Side-chain choices in a minibinder against an SseB N-terminal domain-containing protein

This site asks a binder to cover a largely helical surface rich in phenylalanine, methionine and leucine, while accommodating the serines and glutamates among them. Burying nonpolar surface generally helps, but taking water away from a polar group has a cost unless something replaces it.

The target is an SseB protein N-terminal domain-containing protein, possibly just one domain of it: MNQNKFDMDEKMLSLEQEIKIKEKALKLKEEKKLRKICPMVVFGDTANGEKEIYVAYMSEPSFPQFSKFMAASKKDEVIAMRTLARDCFVDGDKELVDDESLFLFGLMGQLSELITTRQSVLVNL

The starting binder has 66 residues: SKNYTAEEALADADETRAKLASLKEQIDAAEPGGAEWNALRQKYRIYSFFLKIFKKFIKFRFGIDA

Folding the sequences together gives this model.
Amino acid sequence: MNQNKFDMDEKMLSLEQEIKIKEKALKLKEEKKLRKICPMVVFGDTANGEKEIYVAYMSEPSFPQFSKFMAASKKDEVIAMRTLARDCFVDGDKELVDDESLFLFGLMGQLSELITTRQSVLVNL
Amino acid sequence: SKNYTAEEALADADETRAKLASLKEQIDAAEPGGAEWNALRQKYRIYSFFLKIFKKFIKFRFGIDA
Repeated sequence: MNQNKFDMDEKMLSLEQEIKIKEKALKLKEEKKLRKICPMVVFGDTANGEKEIYVAYMSEPSFPQFSKFMAASKKDEVIAMRTLARDCFVDGDKELVDDESLFLFGLMGQLSELITTRQSVLVNL
Repeated sequence: SKNYTAEEALADADETRAKLASLKEQIDAAEPGGAEWNALRQKYRIYSFFLKIFKKFIKFRFGIDA
């Protein structure tokens, strides 16, 4: 049985954790009147005293938040991404935006999922 | 803002891709596992994530694929 290999390579939410996150996400969506809510999870290093999971409930960027991201990006790409994360943060574990390690090695890599793109075609007549 | 054009956005994306290509060359030349190699890889990760977000914003703002 190769338990140590699977344990080291992959982490998953329990059903109970997933249900609680989805329930809170739906509550926040309704309370804040959001079109969409994006719960994002980062697994902590429990051997180093961190929580098992950190959760950020994130909103979609608005046009002003996009402008702020673009302006910040002319100076520093990390500052731009962190600004976007802070602007889109609705609720949850603020360490995901405030702690350097949890942001750089956790939340930052998921931020592109906040932006919904749509497929479109032009129908020529 | 109002003056930012699709042409400027495409040029900015090209500039970011050029930075990634330059970082790849430097990573390939650096001693694997060394401090410089690790620092360059971290920069590469940062620019990669930034480019991914930036391309989605360009698609959202201008409707084009950068």

All structures and changes in binding described here are computed predictions, with no measurement behind them. The binder meets the target mainly through its second helix. Each design is made from the best one so far, the incumbent, and compared with it; mutations carry forward only when their design takes over.

1. R45L+I46V is computed to be unfavorable. On helix 2, binder Arg45 lies against target Phe105, whereas leucine finds no lasting partner. Valine at 46 keeps isoleucine's contact with target Val78. Losing arginine's reach is a plausible cause, though the two mutations are not tested separately.

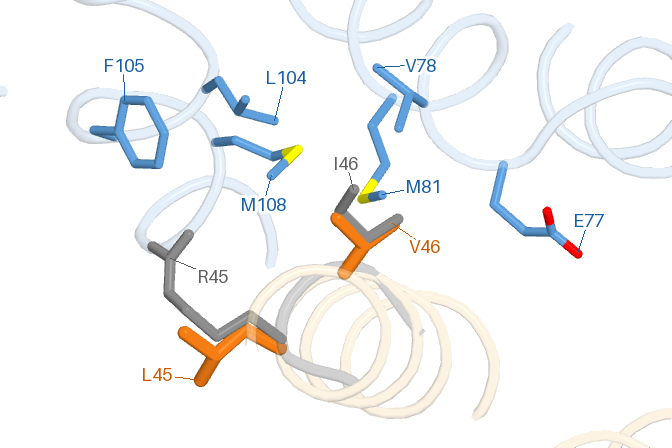
R45L+I46V near target Val78 and Phe105, with old side chains in gray, new ones in orange and target residues in blue. Here and below, any dashes link polar atoms that lie close in one sampled model; the description keeps to bonds found in a majority of the models.

2. With I53K+F57Y, the modelled interaction gets much weaker. Binder Ile53 normally sits among target Phe69, Met81, Leu111 and Ser112, and binder Phe57, a turn along, meets target Pro61, Phe66, Phe69, Leu84 and Ile115. The variant cannot be placed reliably. Bringing a charge and a hydroxyl into such oily surroundings is probably costly.

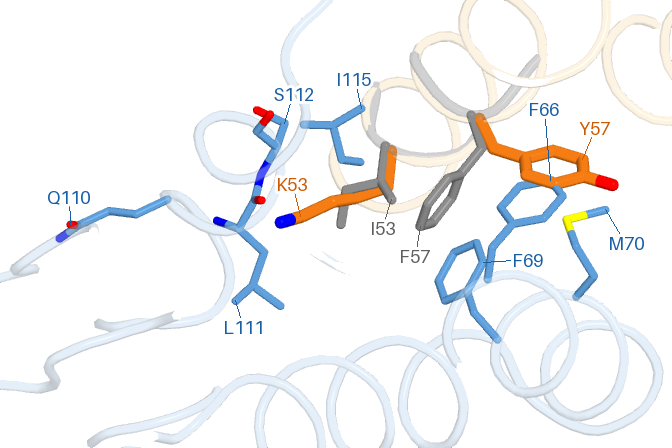
I53K+F57Y laid onto the incumbent's pose, near target Phe66, Phe69 and Leu111.

3. K56R weakens the modelled interaction. Binder Lys56 hydrogen-bonds to the backbone of target Ser112 and rests against Ser112, Ile115 and Thr117. Arginine keeps all of this and adds a hydrogen bond to the target's Ile115 backbone, so the contacts do not explain the loss.

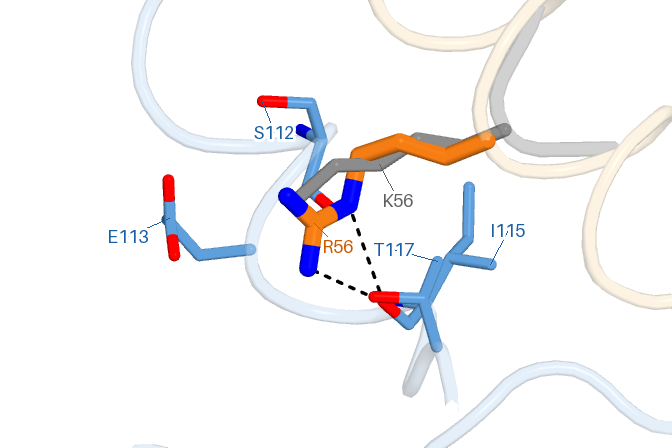
K56R beside target Ser112, Glu113, Ile115 and Thr117.

4. F57Q+K59F is computed to be strongly unfavorable. Glutamine removes the ring that fills the hydrophobic patch around target Phe66 and Phe69, while phenylalanine replaces a lysine lying on target Thr117. No dependable binding geometry emerges. The lost ring is the likelier culprit, but either mutation could contribute.

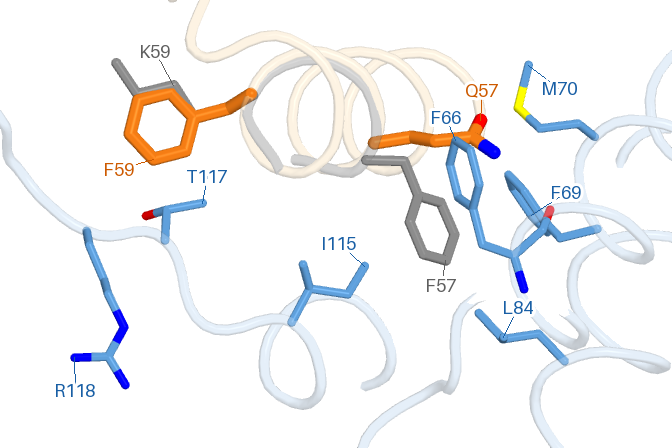
F57Q+K59F superimposed on the incumbent's pose, with target Phe66, Phe69, Ile115 and Thr117.

5. I53Y makes the modelled interaction much weaker, and the binder's position becomes uncertain. This mutation alone is enough to disrupt the prediction. The space that isoleucine occupies between target Phe69, Met81 and Leu111 presumably cannot take a bulky, rigid ring with a polar tip.

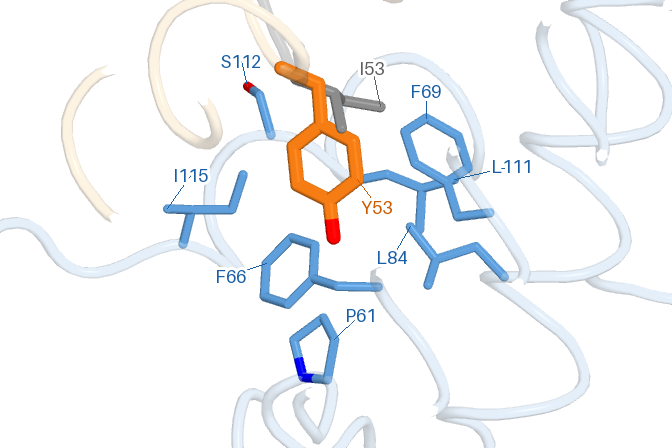
I53Y among target Phe69, Leu84, Leu111 and Ser112.

6. K52S is computed to be unfavorable. Binder Lys52 leans on target Ser112 from helix 2, and the short serine hardly reaches it. Lysine's methylene groups may supply useful packing here, and serine is also a poorer helix former.

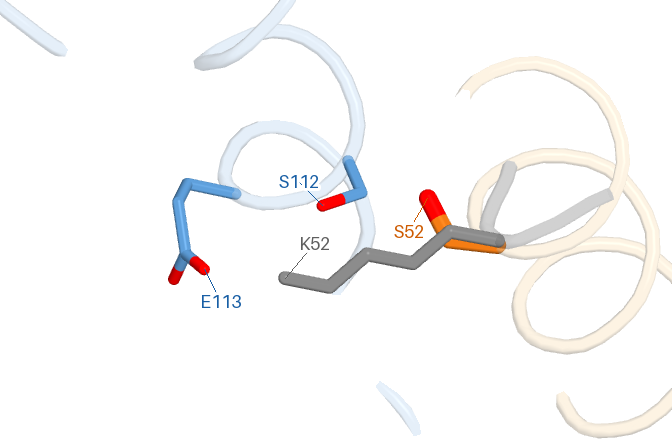
K52S next to target Ser112 and Glu113.

7. The modelled interaction gets weaker with Q42F. Binder Gln42 touches target Phe105; the new ring touches both Leu104 and Phe105, but binder Arg45 loses its own contact with Phe105. That contact also disappears in design 1, which suggests it is worth more than the added aromatic packing.

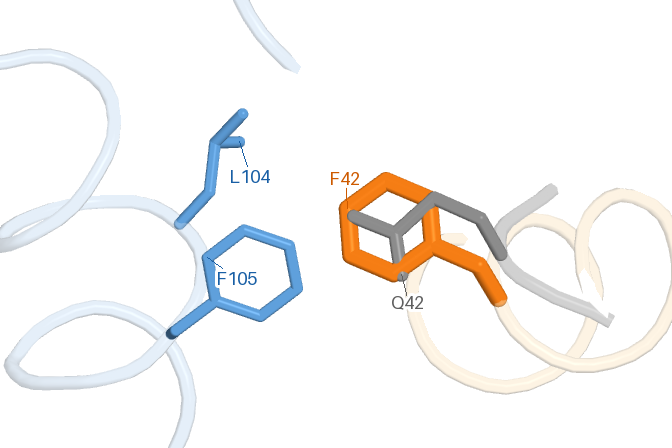
Q42F alongside target Leu104 and Phe105.

8. D12K+R61F is computed to be favorable, and this design becomes the incumbent. On helix 1, Asp12 has no stable target contact, while Lys12 forms a salt bridge with target Glu77. Late in helix 2, Arg61 meets only target Phe66, while Phe61 covers Ser62, Phe63 and Phe66. Binder Phe54 also gains target Phe66 and Phe69, and binder Phe60 gains target Ile115. Both charge pairing and aromatic packing make chemical sense, so neither mutation can take sole credit.

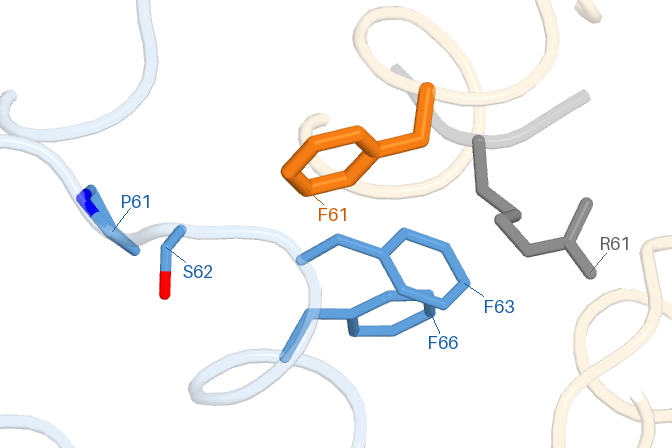
R61F with target Pro61, Ser62, Phe63 and Phe66.

9. F57Y, now on its own, weakens the modelled interaction. Tyrosine keeps target Phe66 and picks up Met70, but gives up Pro61, Phe69, Leu84 and Ile115. Contacts at binder Phe54, Lys56 and Phe60 shift as well. The hydroxyl seems to keep the ring from settling into its nonpolar pocket.

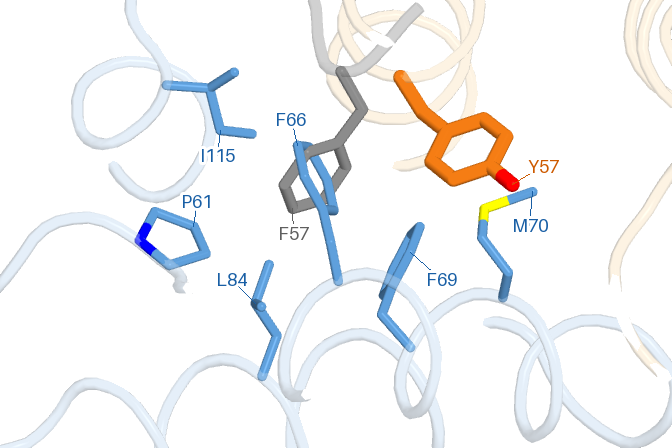
F57Y amid target Pro61, Phe66, Phe69, Met70, Leu84 and Ile115.

10. For F60M+F62R, the computed effect is strongly unfavorable. In the incumbent, binder Phe60 rests on target Ile115 and Thr116, and binder Phe62 on target Phe63 and Phe66. The variant has no trustworthy placement. Trading both rings for flexible chains, one of them charged, probably undoes the hydrophobic cover at this end of the helix.

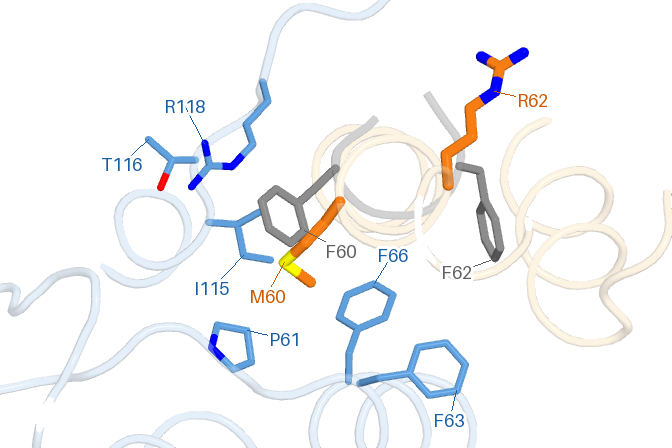
F60M+F62R near target Phe63, Phe66, Ile115 and Thr116.

11. With Y47V+F49T, the modelled interaction gets stronger, and both mutations carry forward. Binder Val47 touches target Glu77, as tyrosine does. Binder Thr49 keeps target Met108 and exchanges Gly109 for Met81. Elsewhere, binder Lys2 gains a backbone hydrogen bond to target Ser67, and binder Lys12 loses its salt bridge. Smaller side chains may let helix 2 seat better, though their separate effects are unknown.

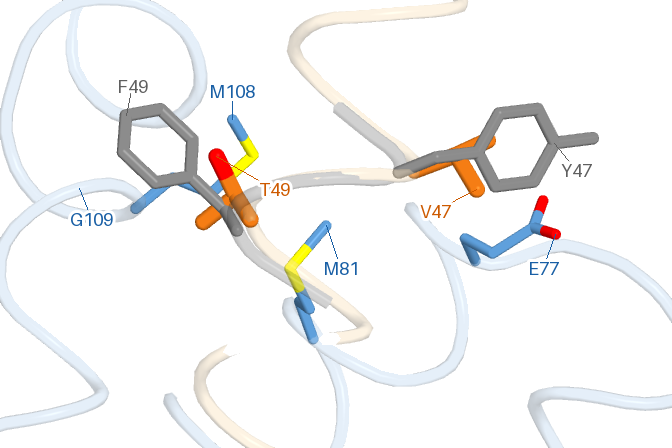
Y47V+F49T facing target Glu77, Met81, Met108 and Gly109.

12. F50D+K52R is computed to be highly unfavorable. Binder Phe50 spans target Phe69, Ser73, Glu77, Ala80 and Met81, and binder Lys52 touches target Ser112. The variant's pose is too uncertain to read contacts from. Aspartate would put a negative charge among nonpolar groups and near target Glu77, which looks more damaging than the conservative change at 52.

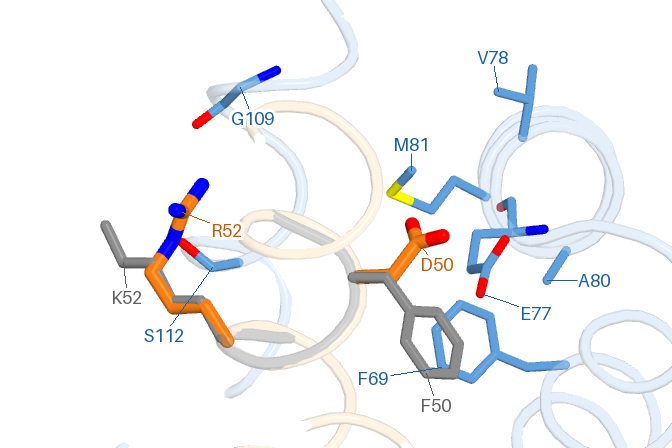
F50D+K52R overlaid on the incumbent's pose, with target Phe69, Glu77, Met81 and Ser112.

13. I53L+F61I gives a weaker modelled interaction. Binder Leu53 retains isoleucine's partners and adds target Leu84 and Ile115. Binder Ile61 holds on to target Phe63 but loses Ser62 and Phe66. Among other shifts, the binder's Lys2 hydrogen bond goes, as do the contacts of Val47 with target Glu77 and Thr49 with target Met81. Reduced coverage at 61 could explain the result, but leucine cannot be cleared.

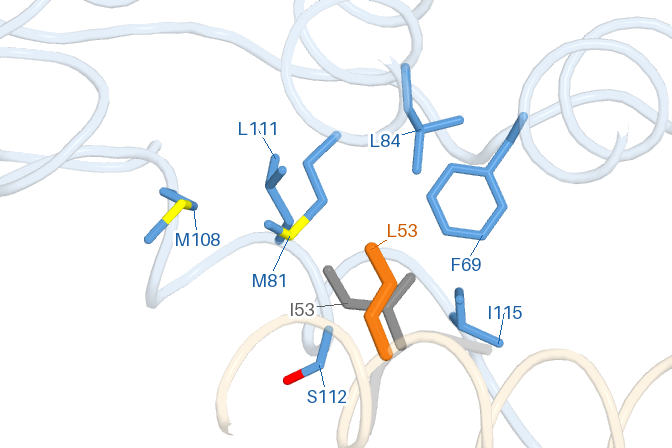
I53L surrounded by target Phe69, Met81, Leu84, Leu111 and Ile115.

14. N3Y+F54Q leaves the modelled interaction about unchanged, so the incumbent stays. Binder loop position 3 only grazes the target with either residue. Binder Gln54 keeps target Met70 but drops Phe66 and Phe69, and the Lys2 hydrogen bond is lost. New contacts may compensate: binder Ile46 reaches target Met108, and binder Lys56 forms a salt bridge with target Glu113.

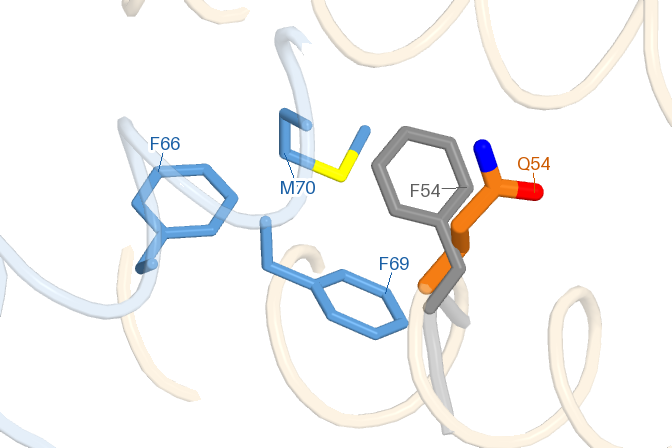
F54Q opposite target Phe66, Phe69 and Met70.

15. K52T is computed to be roughly neutral and is not kept. Threonine scarcely reaches target Ser112, much like the serine of design 6, yet carries no clear penalty. Lost contact alone therefore cannot explain both results; threonine's extra methyl group or the changed binder background may matter.

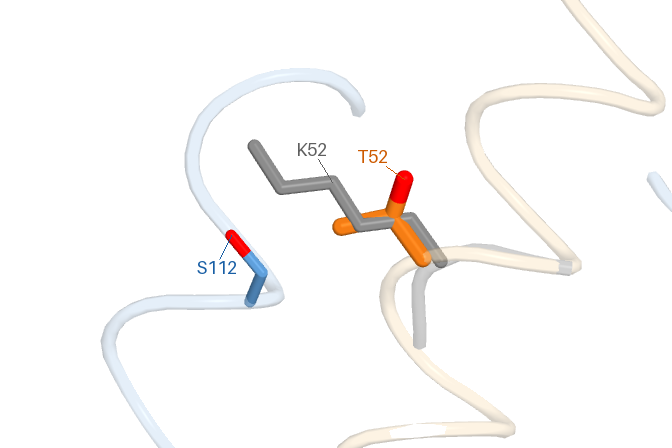
K52T beside target Ser112.

16. F54L strengthens the modelled interaction and gives the new incumbent. Binder Phe54 presses against target Phe66, Phe69 and Met70, whereas leucine only brushes them. Meanwhile, binder Lys12 gains target Met70 and binder Ile46 gains target Met108. As design 14 hints, the ring appears dispensable, and a smaller residue that is still nonpolar may let the surrounding interface fit better.

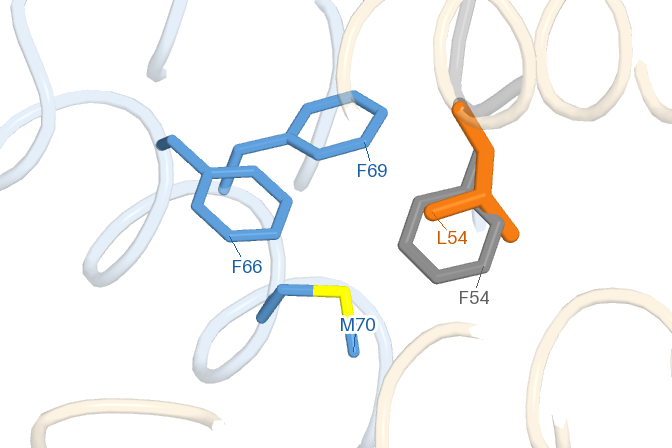
F54L near target Phe66, Phe69 and Met70.

17. With I53M, the modelled interaction stays about the same, and the incumbent keeps isoleucine. Methionine preserves the contacts with target Phe69, Met81, Leu111 and Ser112 and extends to Leu84 and Ile115. Binder Lys59 gains target Thr117, while binder Phe60 loses target Ile115. The pocket seems to accept a flexible nonpolar chain without rewarding its extra reach.

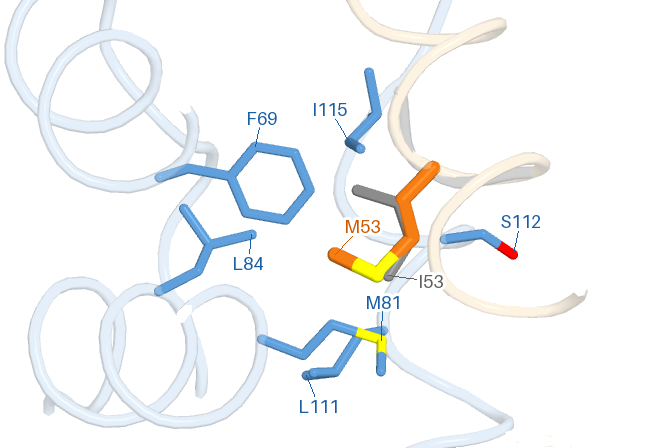
I53M among target Phe69, Met81, Leu84, Leu111, Ser112 and Ile115.

The best of the series is design 16, which carries D12K+Y47V+F49T+F54L+R61F and has a much stronger modelled interaction than the start, with a confidently predicted interface. Its sequence is: SKNYTAEEALAKADETRAKLASLKEQIDAAEPGGAEWNALRQKYRIVSTFLKILKKFIKFFFGIDA

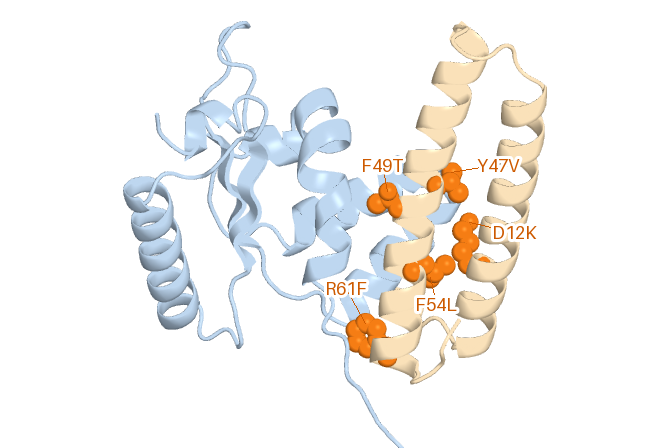
The whole final complex, with the target in pale blue, the binder in pale orange and side chains that differ from the start as orange spheres.

For this target, the predictions favor a helix with a hydrophobic face built on binder Phe50, Ile53 and Phe57, set against the region around target Phe69, Met81 and Leu84. Position 53 suits isoleucine or methionine, and 57 prefers phenylalanine to tyrosine. Phenylalanines at binder positions 60 to 62 extend the cover to target Phe63, Phe66 and Ile115, although the evidence for them comes from paired mutations. Beside this core, the predictions favor smaller residues: leucine at 54, and valine at 47 together with threonine at 49.

Around the edge, the favored design uses long, positively charged side chains. Binder Arg45 lies on target Phe105, binder Lys56 bonds to the backbone of target Ser112, and binder Lys19 and Lys43 pair with target Glu77. The predictions argue against charged or polar groups at 50, 53 and 57, against displacing Arg45, and against choosing a larger side chain merely because it touches more of the target.